Client: A tryptophan sits between an arginine and a tyrosine on a helical face of CowN, the N2-fixation sustaining protein of Cereibacter sphaeroides. What does an antibody Fv need in order to bind there?

The target: MNDQTPDRYVTFLGLDCDAKADRLMDMLAVRIQEDDSRWVGYFRQKLAEKERMATDNLHFVGSQINSLYSYFEELEDADALDLLWHLEHNCC

The starting Fv: VH: QVQLQESGPGLVKPSQTLSLTCSFSGFSLDSISVEVGWIRQPSGKGLEWLAYIRHKDGKIYNPSLKSRLTISKDTSKNQVSLKITSVTAADTAVYFCARTKKASLGYWGQGTLVTVSS VL: DIQMTQSTSSLSASVGDRVTITCRASQRVEMLLAWYQQKPGKAVKLLIYYTDELDSGVPSRFSGSGSGTDYTLTISSLQQEDFATYFCQQSIENPFTFGQGTKLEIK

Predicted starting complex, target first:
């Protein structure tokens, strides 16, 4: 018999850092598709660099933490900002 | 209107702890887009960023000084504090607090001089 | 750490001159580059954020430009009140470093 507890109860202490980084990158991708500001060019260049260097999502978030804060602050995206806070203080 | 003012001890002896307070008005530390930070300037020299504090008590420190720095806030008093332990003459500087705007230091206090001397 | 270098520490100019102050980063900084003005006895003032955007209340004679590692602050027609020390700062990567400053003096 196999019973499994949902993984969200196991992940309190940063065990889901990669999953949180993946979610933040999805939120970024959605926002830059909807946007026509100078931030679009900036993040497309950084994402191209990330691809070329094979940098993972958690490393990218850590290296771009202030740019991501600045962008999501301008968007007033409280959910992205809360996620960034958790990544900054628990993972990066 | 945003205003910040530093207060500090003026003179501190080597090896002691330097404590600074930033009193401010015209904004709240509970805002998700507001950070308050500390910057210092030794006489005749450039500016050195020390620390930020964000909403929800998020803290970020200059890595070269992190082991000696503590930033904290008291939202009910509209104050941010900085402590620097084990001071030496190299910590003699004018200390500024500032509030961020657009990832930059948009609003500055006038600064307070702290001298570390025997 | 990203080093910000202002190779000119002091610059003399006359009222009405066009002045350019340079800042070089040891790594790419891109958008998160700011310029500040410091005068004795006054609070430090933000002039430019995001490389080239004027802060509110900053006169239009100030402008910023640059990309990658090379950045400039330009004052198109120098005024008496513009004599000050100017600092660049990057805020892309902790520690958020400043240039050493360029003191602009009256000739």

Consultant: The light chain covers that tryptophan, target Trp39, while the heavy chain meets an acidic stretch nearby. Every complex here is modeled, and every binding outcome is a prediction drawn from those models rather than a measurement. Numbering is sequential along each chain. The reference is the best design so far, initially your Fv.

Client: Take light arginine 28 to serine. In CDR-L1, the arginine lies near target Lys46, another positive charge.

Consultant: The predicted effect is negative. Ser28 has no lasting contact, and light Met31 loses its packing against target Trp39 and Tyr42, which may outweigh any relief from repulsion.

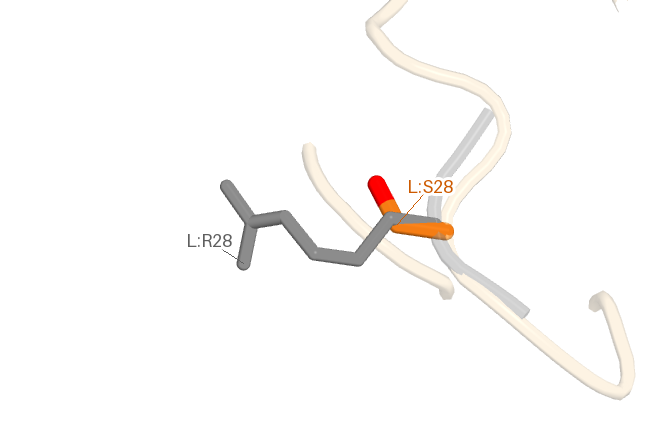
Light arginine 28 to serine, old side chain gray and new orange, with no target residue (otherwise blue) near enough to draw. Dashes in these pictures mark polar contacts in a single prediction; some don't hold up in repeat predictions, and the text doesn't count them.

Client: What about light arginine 28 to tyrosine together with heavy glutamate 35 to lysine? That CDR-H1 glutamate faces the like charge of target Glu73.

Consultant: The calculation favors this variant, and it becomes the reference. Heavy Lys35 forms a salt bridge with Glu73, while light Tyr28 finds no stable partner. The bridge may help, but neither edit can take the credit alone.

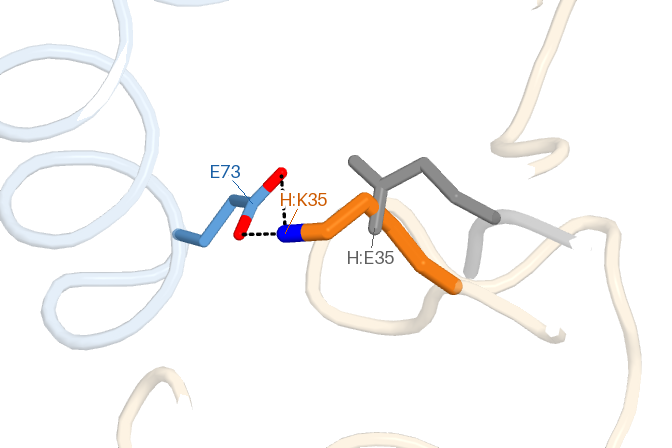
Heavy glutamate 35 to lysine, with target Glu73.

Client: Light Phe96, in CDR-L3, rests against target Asn66. How does phenylalanine 96 to glutamine fare?

Consultant: The predicted effect is neutral, so Phe96 stays. Glutamine only grazes Asn66, but light Leu32 and Ser91 pick up contacts with it, perhaps compensating for the ring.

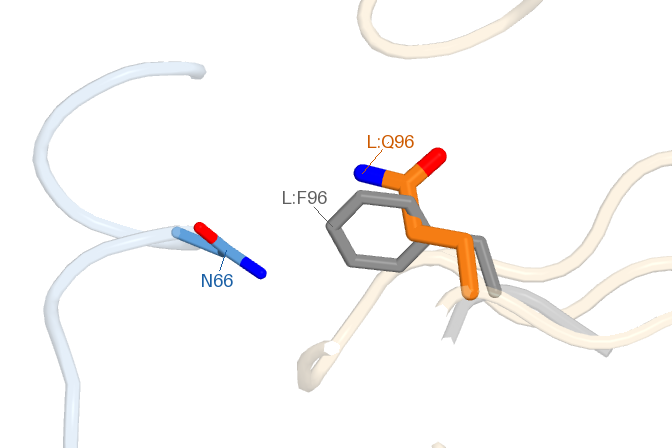
Light phenylalanine 96 to glutamine, with target Asn66.

Client: And light phenylalanine 96 to tyrosine, beside the same asparagine?

Consultant: The calculation has no real preference, and the reference holds. Tyr96 keeps the packing and hydrogen-bonds to Asn66, but the heavy chain's salt bridges to target Glu73 and Asp82 disappear. Gains and losses may cancel.

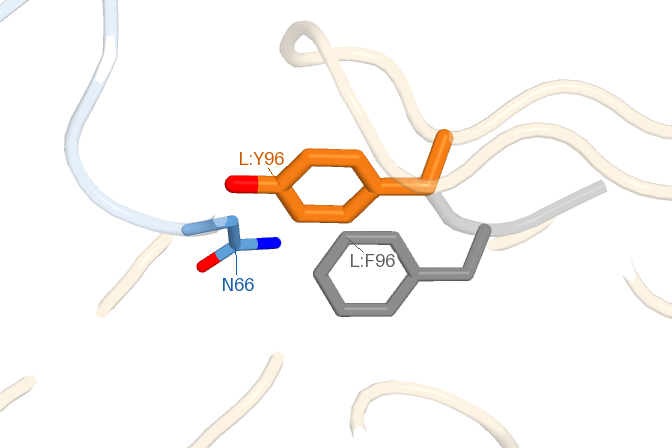
Light phenylalanine 96 to tyrosine, with target Asn66.

Client: Light Met31, in CDR-L1, lies against target Arg38, Trp39 and Tyr42. What does methionine 31 to phenylalanine do?

Consultant: By the model, this variant is more likely to bind, making it the new reference. Phe31 touches the same residues, and light Tyr50 gains a hydrogen bond to Trp39. A rigid, flat ring plausibly fits this aromatic patch better than flexible methionine.

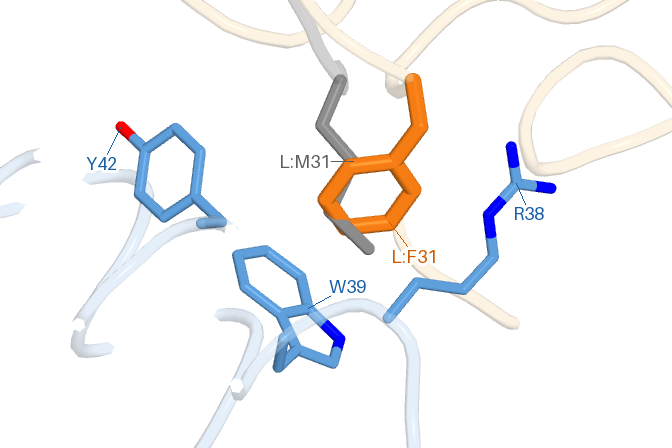
Light methionine 31 to phenylalanine, with target Arg38, Trp39 and Tyr42.

Client: Consider heavy lysine 56 to alanine with light tyrosine 28 to arginine. The CDR-H2 lysine pairs with target Asp82, and the tyrosine has no regular contact.

Consultant: The prediction hardly moves, and neither edit is kept. Heavy Ala56 just brushes target Trp85, and light Arg28 stays unengaged. The Asp82 salt bridge looks dispensable, although the edits could mask each other.

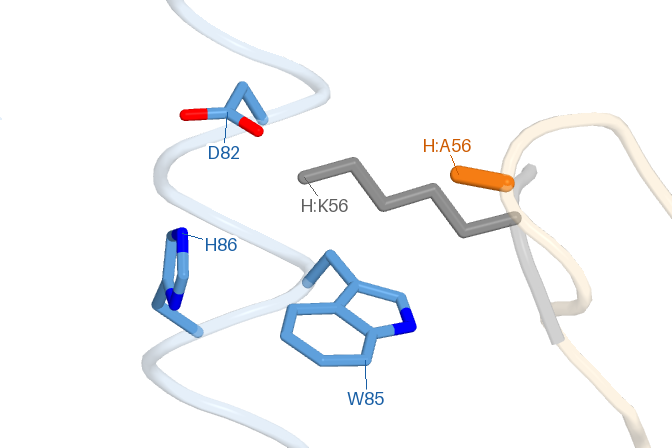
Heavy lysine 56 to alanine, with target Asp82, Trp85 and His86.

Client: Back at the patch of target Arg38, Trp39 and Tyr42, what about light phenylalanine 31 to isoleucine?

Consultant: It is strongly disfavored by the calculation. Ile31 reaches the same residues, but heavy Lys102 loses its salt bridge to target Glu74, and heavy Ile32 leaves target Ala78. Isoleucine branches right beside the backbone, which may shift how the Fv sits.

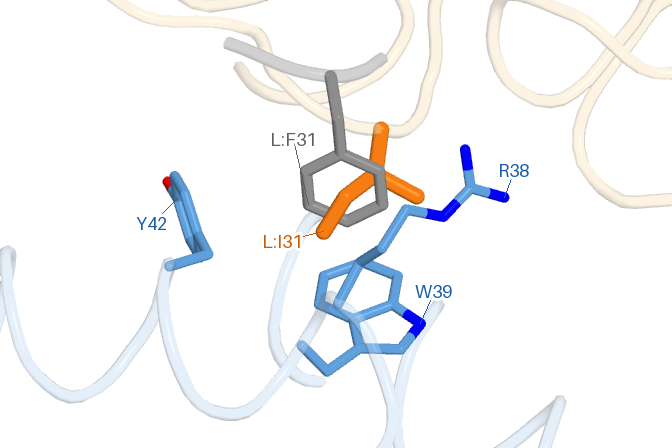
Light phenylalanine 31 to isoleucine, with target Arg38, Trp39 and Tyr42.

Client: And light phenylalanine 31 to leucine, on that same patch?

Consultant: Leucine is about as likely to bind, by the model, so Phe31 remains. It keeps the patch contacts, suggesting that shape matters more than aromaticity. The bridge from heavy Lys102 to target Glu74 vanishes here too, so that loss alone cannot explain isoleucine's result.

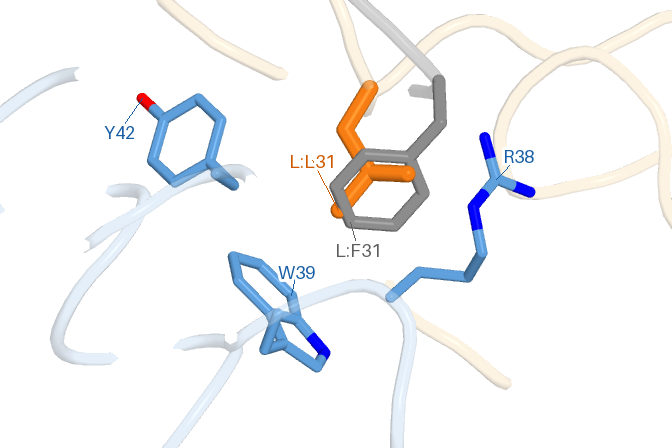
Light phenylalanine 31 to leucine, with target Arg38, Trp39 and Tyr42.

Client: What of heavy lysine 56 to isoleucine, replacing the partner of target Asp82?

Consultant: Predicted binding is essentially unchanged, and the reference stands. Ile56 gives up the salt bridge but leans on target Trp85 and makes a backbone hydrogen bond with it, apparently an even trade.

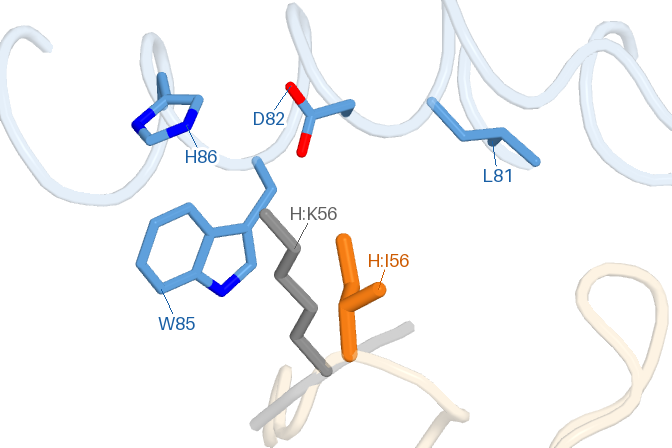
Heavy lysine 56 to isoleucine, with target Leu81, Asp82, Trp85 and His86.

Client: Heavy Lys35 has its salt bridge to target Glu73. What happens with lysine 35 to arginine?

Consultant: The predicted effect is positive, and this variant takes over as the reference. Arg35 keeps the bridge and also presses against Glu73, while light Ser91 and Ile92 gain backbone hydrogen bonds to target Asn66. Arginine's longer reach and broad tip may seat both chains better.

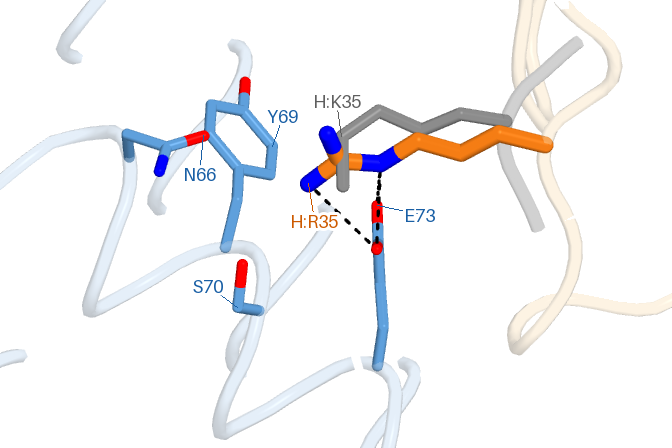
Heavy lysine 35 to arginine, with target Asn66, Tyr69, Ser70 and Glu73.

Client: Suppose light glutamate 30 to aspartate comes with light phenylalanine 31 to isoleucine. Glu30 touches target Tyr42 and pairs with target Lys46, while Phe31 covers the aromatic patch.

Consultant: The calculation disfavors the pair. Asp30 bridges to target Arg38 instead, and although Ile31 keeps the patch contacts, light Tyr50 loses its hydrogen bonds to target Arg38 and Trp39. That loss may contribute, but this variant cannot separate the edits.

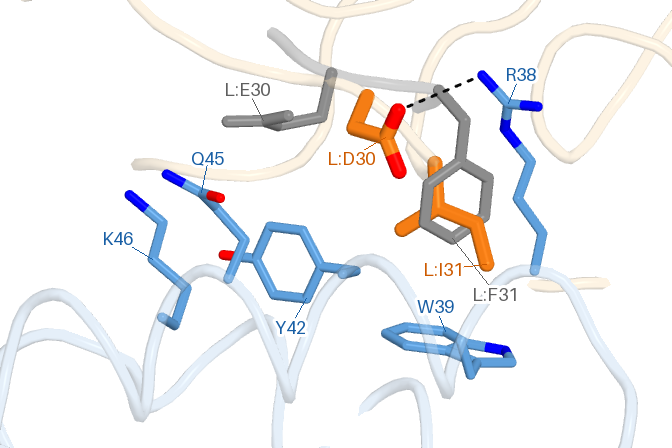
Light glutamate 30 to aspartate and phenylalanine 31 to isoleucine, with target Arg38, Trp39, Tyr42, Gln45 and Lys46.

Client: Heavy Ser33, in CDR-H1, now sits against target Glu76. How about serine 33 to asparagine?

Consultant: It is neither favored nor disfavored by the calculation, so serine stays. Asn33 touches target Glu73 as well as Glu76, but the added contact seems to be worth little.

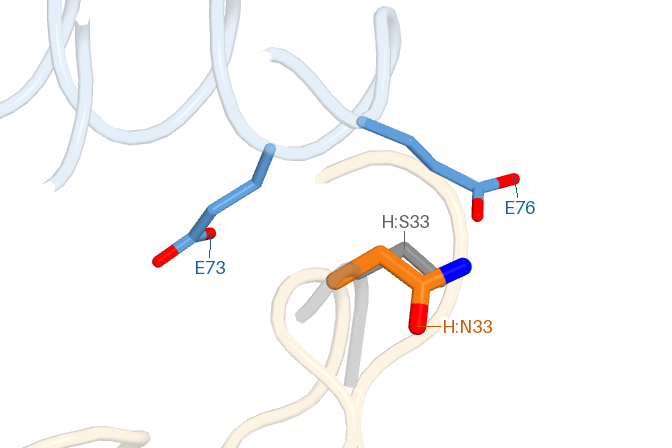
Heavy serine 33 to asparagine, with target Glu73 and Glu76.

Client: What does light phenylalanine 31 to isoleucine do alone, on the aromatic patch in this reference?

Consultant: The model makes it less likely to bind. Ile31 has the same neighbors, but light Glu30 loses its bridge to target Lys46, and light Ser91 its hydrogen bond to target Asn66. Isoleucine thus carries a predicted cost without Asp30, again suggesting an awkward shape.

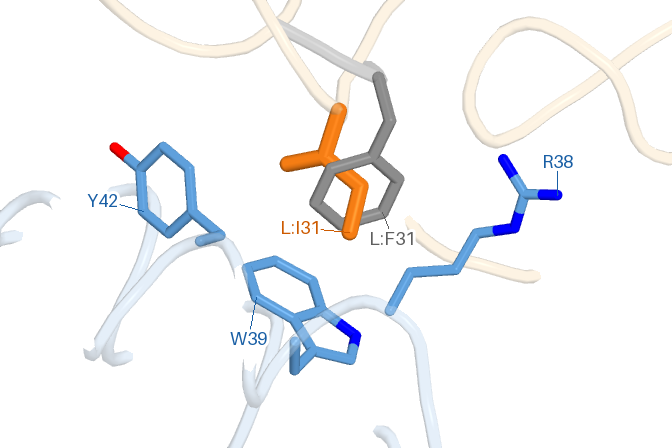
Light phenylalanine 31 to isoleucine, with target Arg38, Trp39 and Tyr42.

Client: And heavy arginine 35 to glutamate? The arginine lies along target Glu73 and pairs with its charge.

Consultant: The predicted effect is about neutral, and Arg35 is retained. Glu35 touches Glu73 despite the like charge, while heavy His55 gains contacts with target Leu81 and Asp82, and heavy Lys56 loses its salt bridge. The contacts don't fully explain this tie, which cautions against crediting the earlier gains to charge alone.

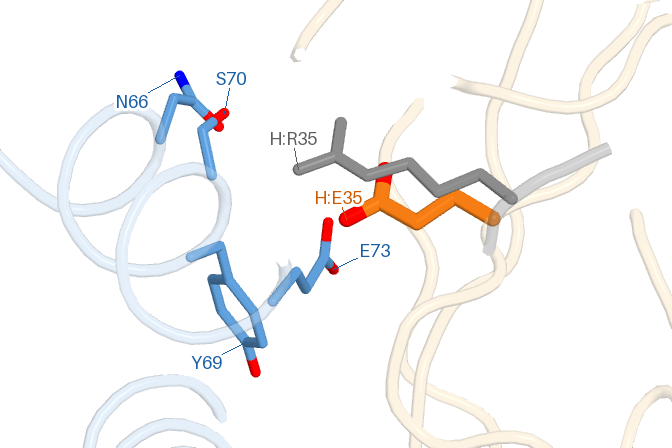
Heavy arginine 35 to glutamate, with target Asn66, Tyr69, Ser70 and Glu73.

Client: Which design comes out best overall?

Consultant: The one carrying heavy Arg35, light Tyr28 and light Phe31. The calculation favors it far above the start, and its interface is modeled with confidence.

Its sequence: VH: QVQLQESGPGLVKPSQTLSLTCSFSGFSLDSISVRVGWIRQPSGKGLEWLAYIRHKDGKIYNPSLKSRLTISKDTSKNQVSLKITSVTAADTAVYFCARTKKASLGYWGQGTLVTVSS VL: DIQMTQSTSSLSASVGDRVTITCRASQYVEFLLAWYQQKPGKAVKLLIYYTDELDSGVPSRFSGSGSGTDYTLTISSLQQEDFATYFCQQSIENPFTFGQGTKLEIK

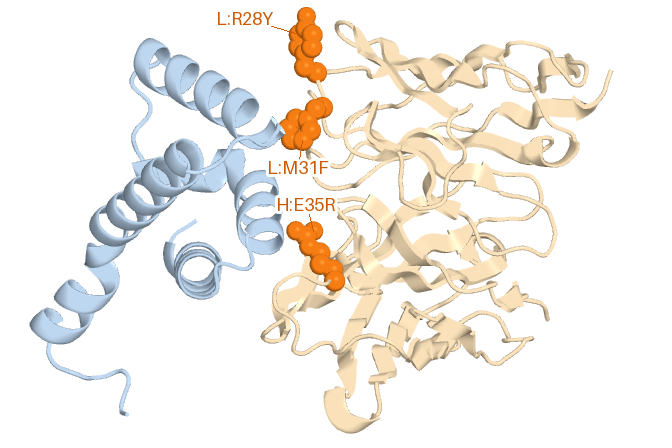
The whole final complex, target pale blue and binder pale orange, with side chains that differ from the start as orange spheres.

Client: So what does this target want from a binder?

Consultant: The predictions favor a bulky hydrophobic residue at light 31, phenylalanine or leucine, against target Arg38, Trp39 and Tyr42. At heavy 35, facing target Glu73, they prefer arginine to lysine, although glutamate's tie suggests that positive charge is not essential.

Salt bridges surround these positions in the model: light Asp52 and Glu53 with target Arg38, light Glu30 with target Lys46, heavy Lys102 with target Glu74, and heavy Arg54 with target Glu88. Light Tyr50 adds hydrogen bonds to target Arg38, Trp39 and Glu74. No variant isolates their individual worth.

There is latitude at heavy 33, heavy 56 and light 96, where the substitutions tried make little predicted difference. The predictions favor avoiding serine in place of arginine at light 28 and, above all, isoleucine at light 31.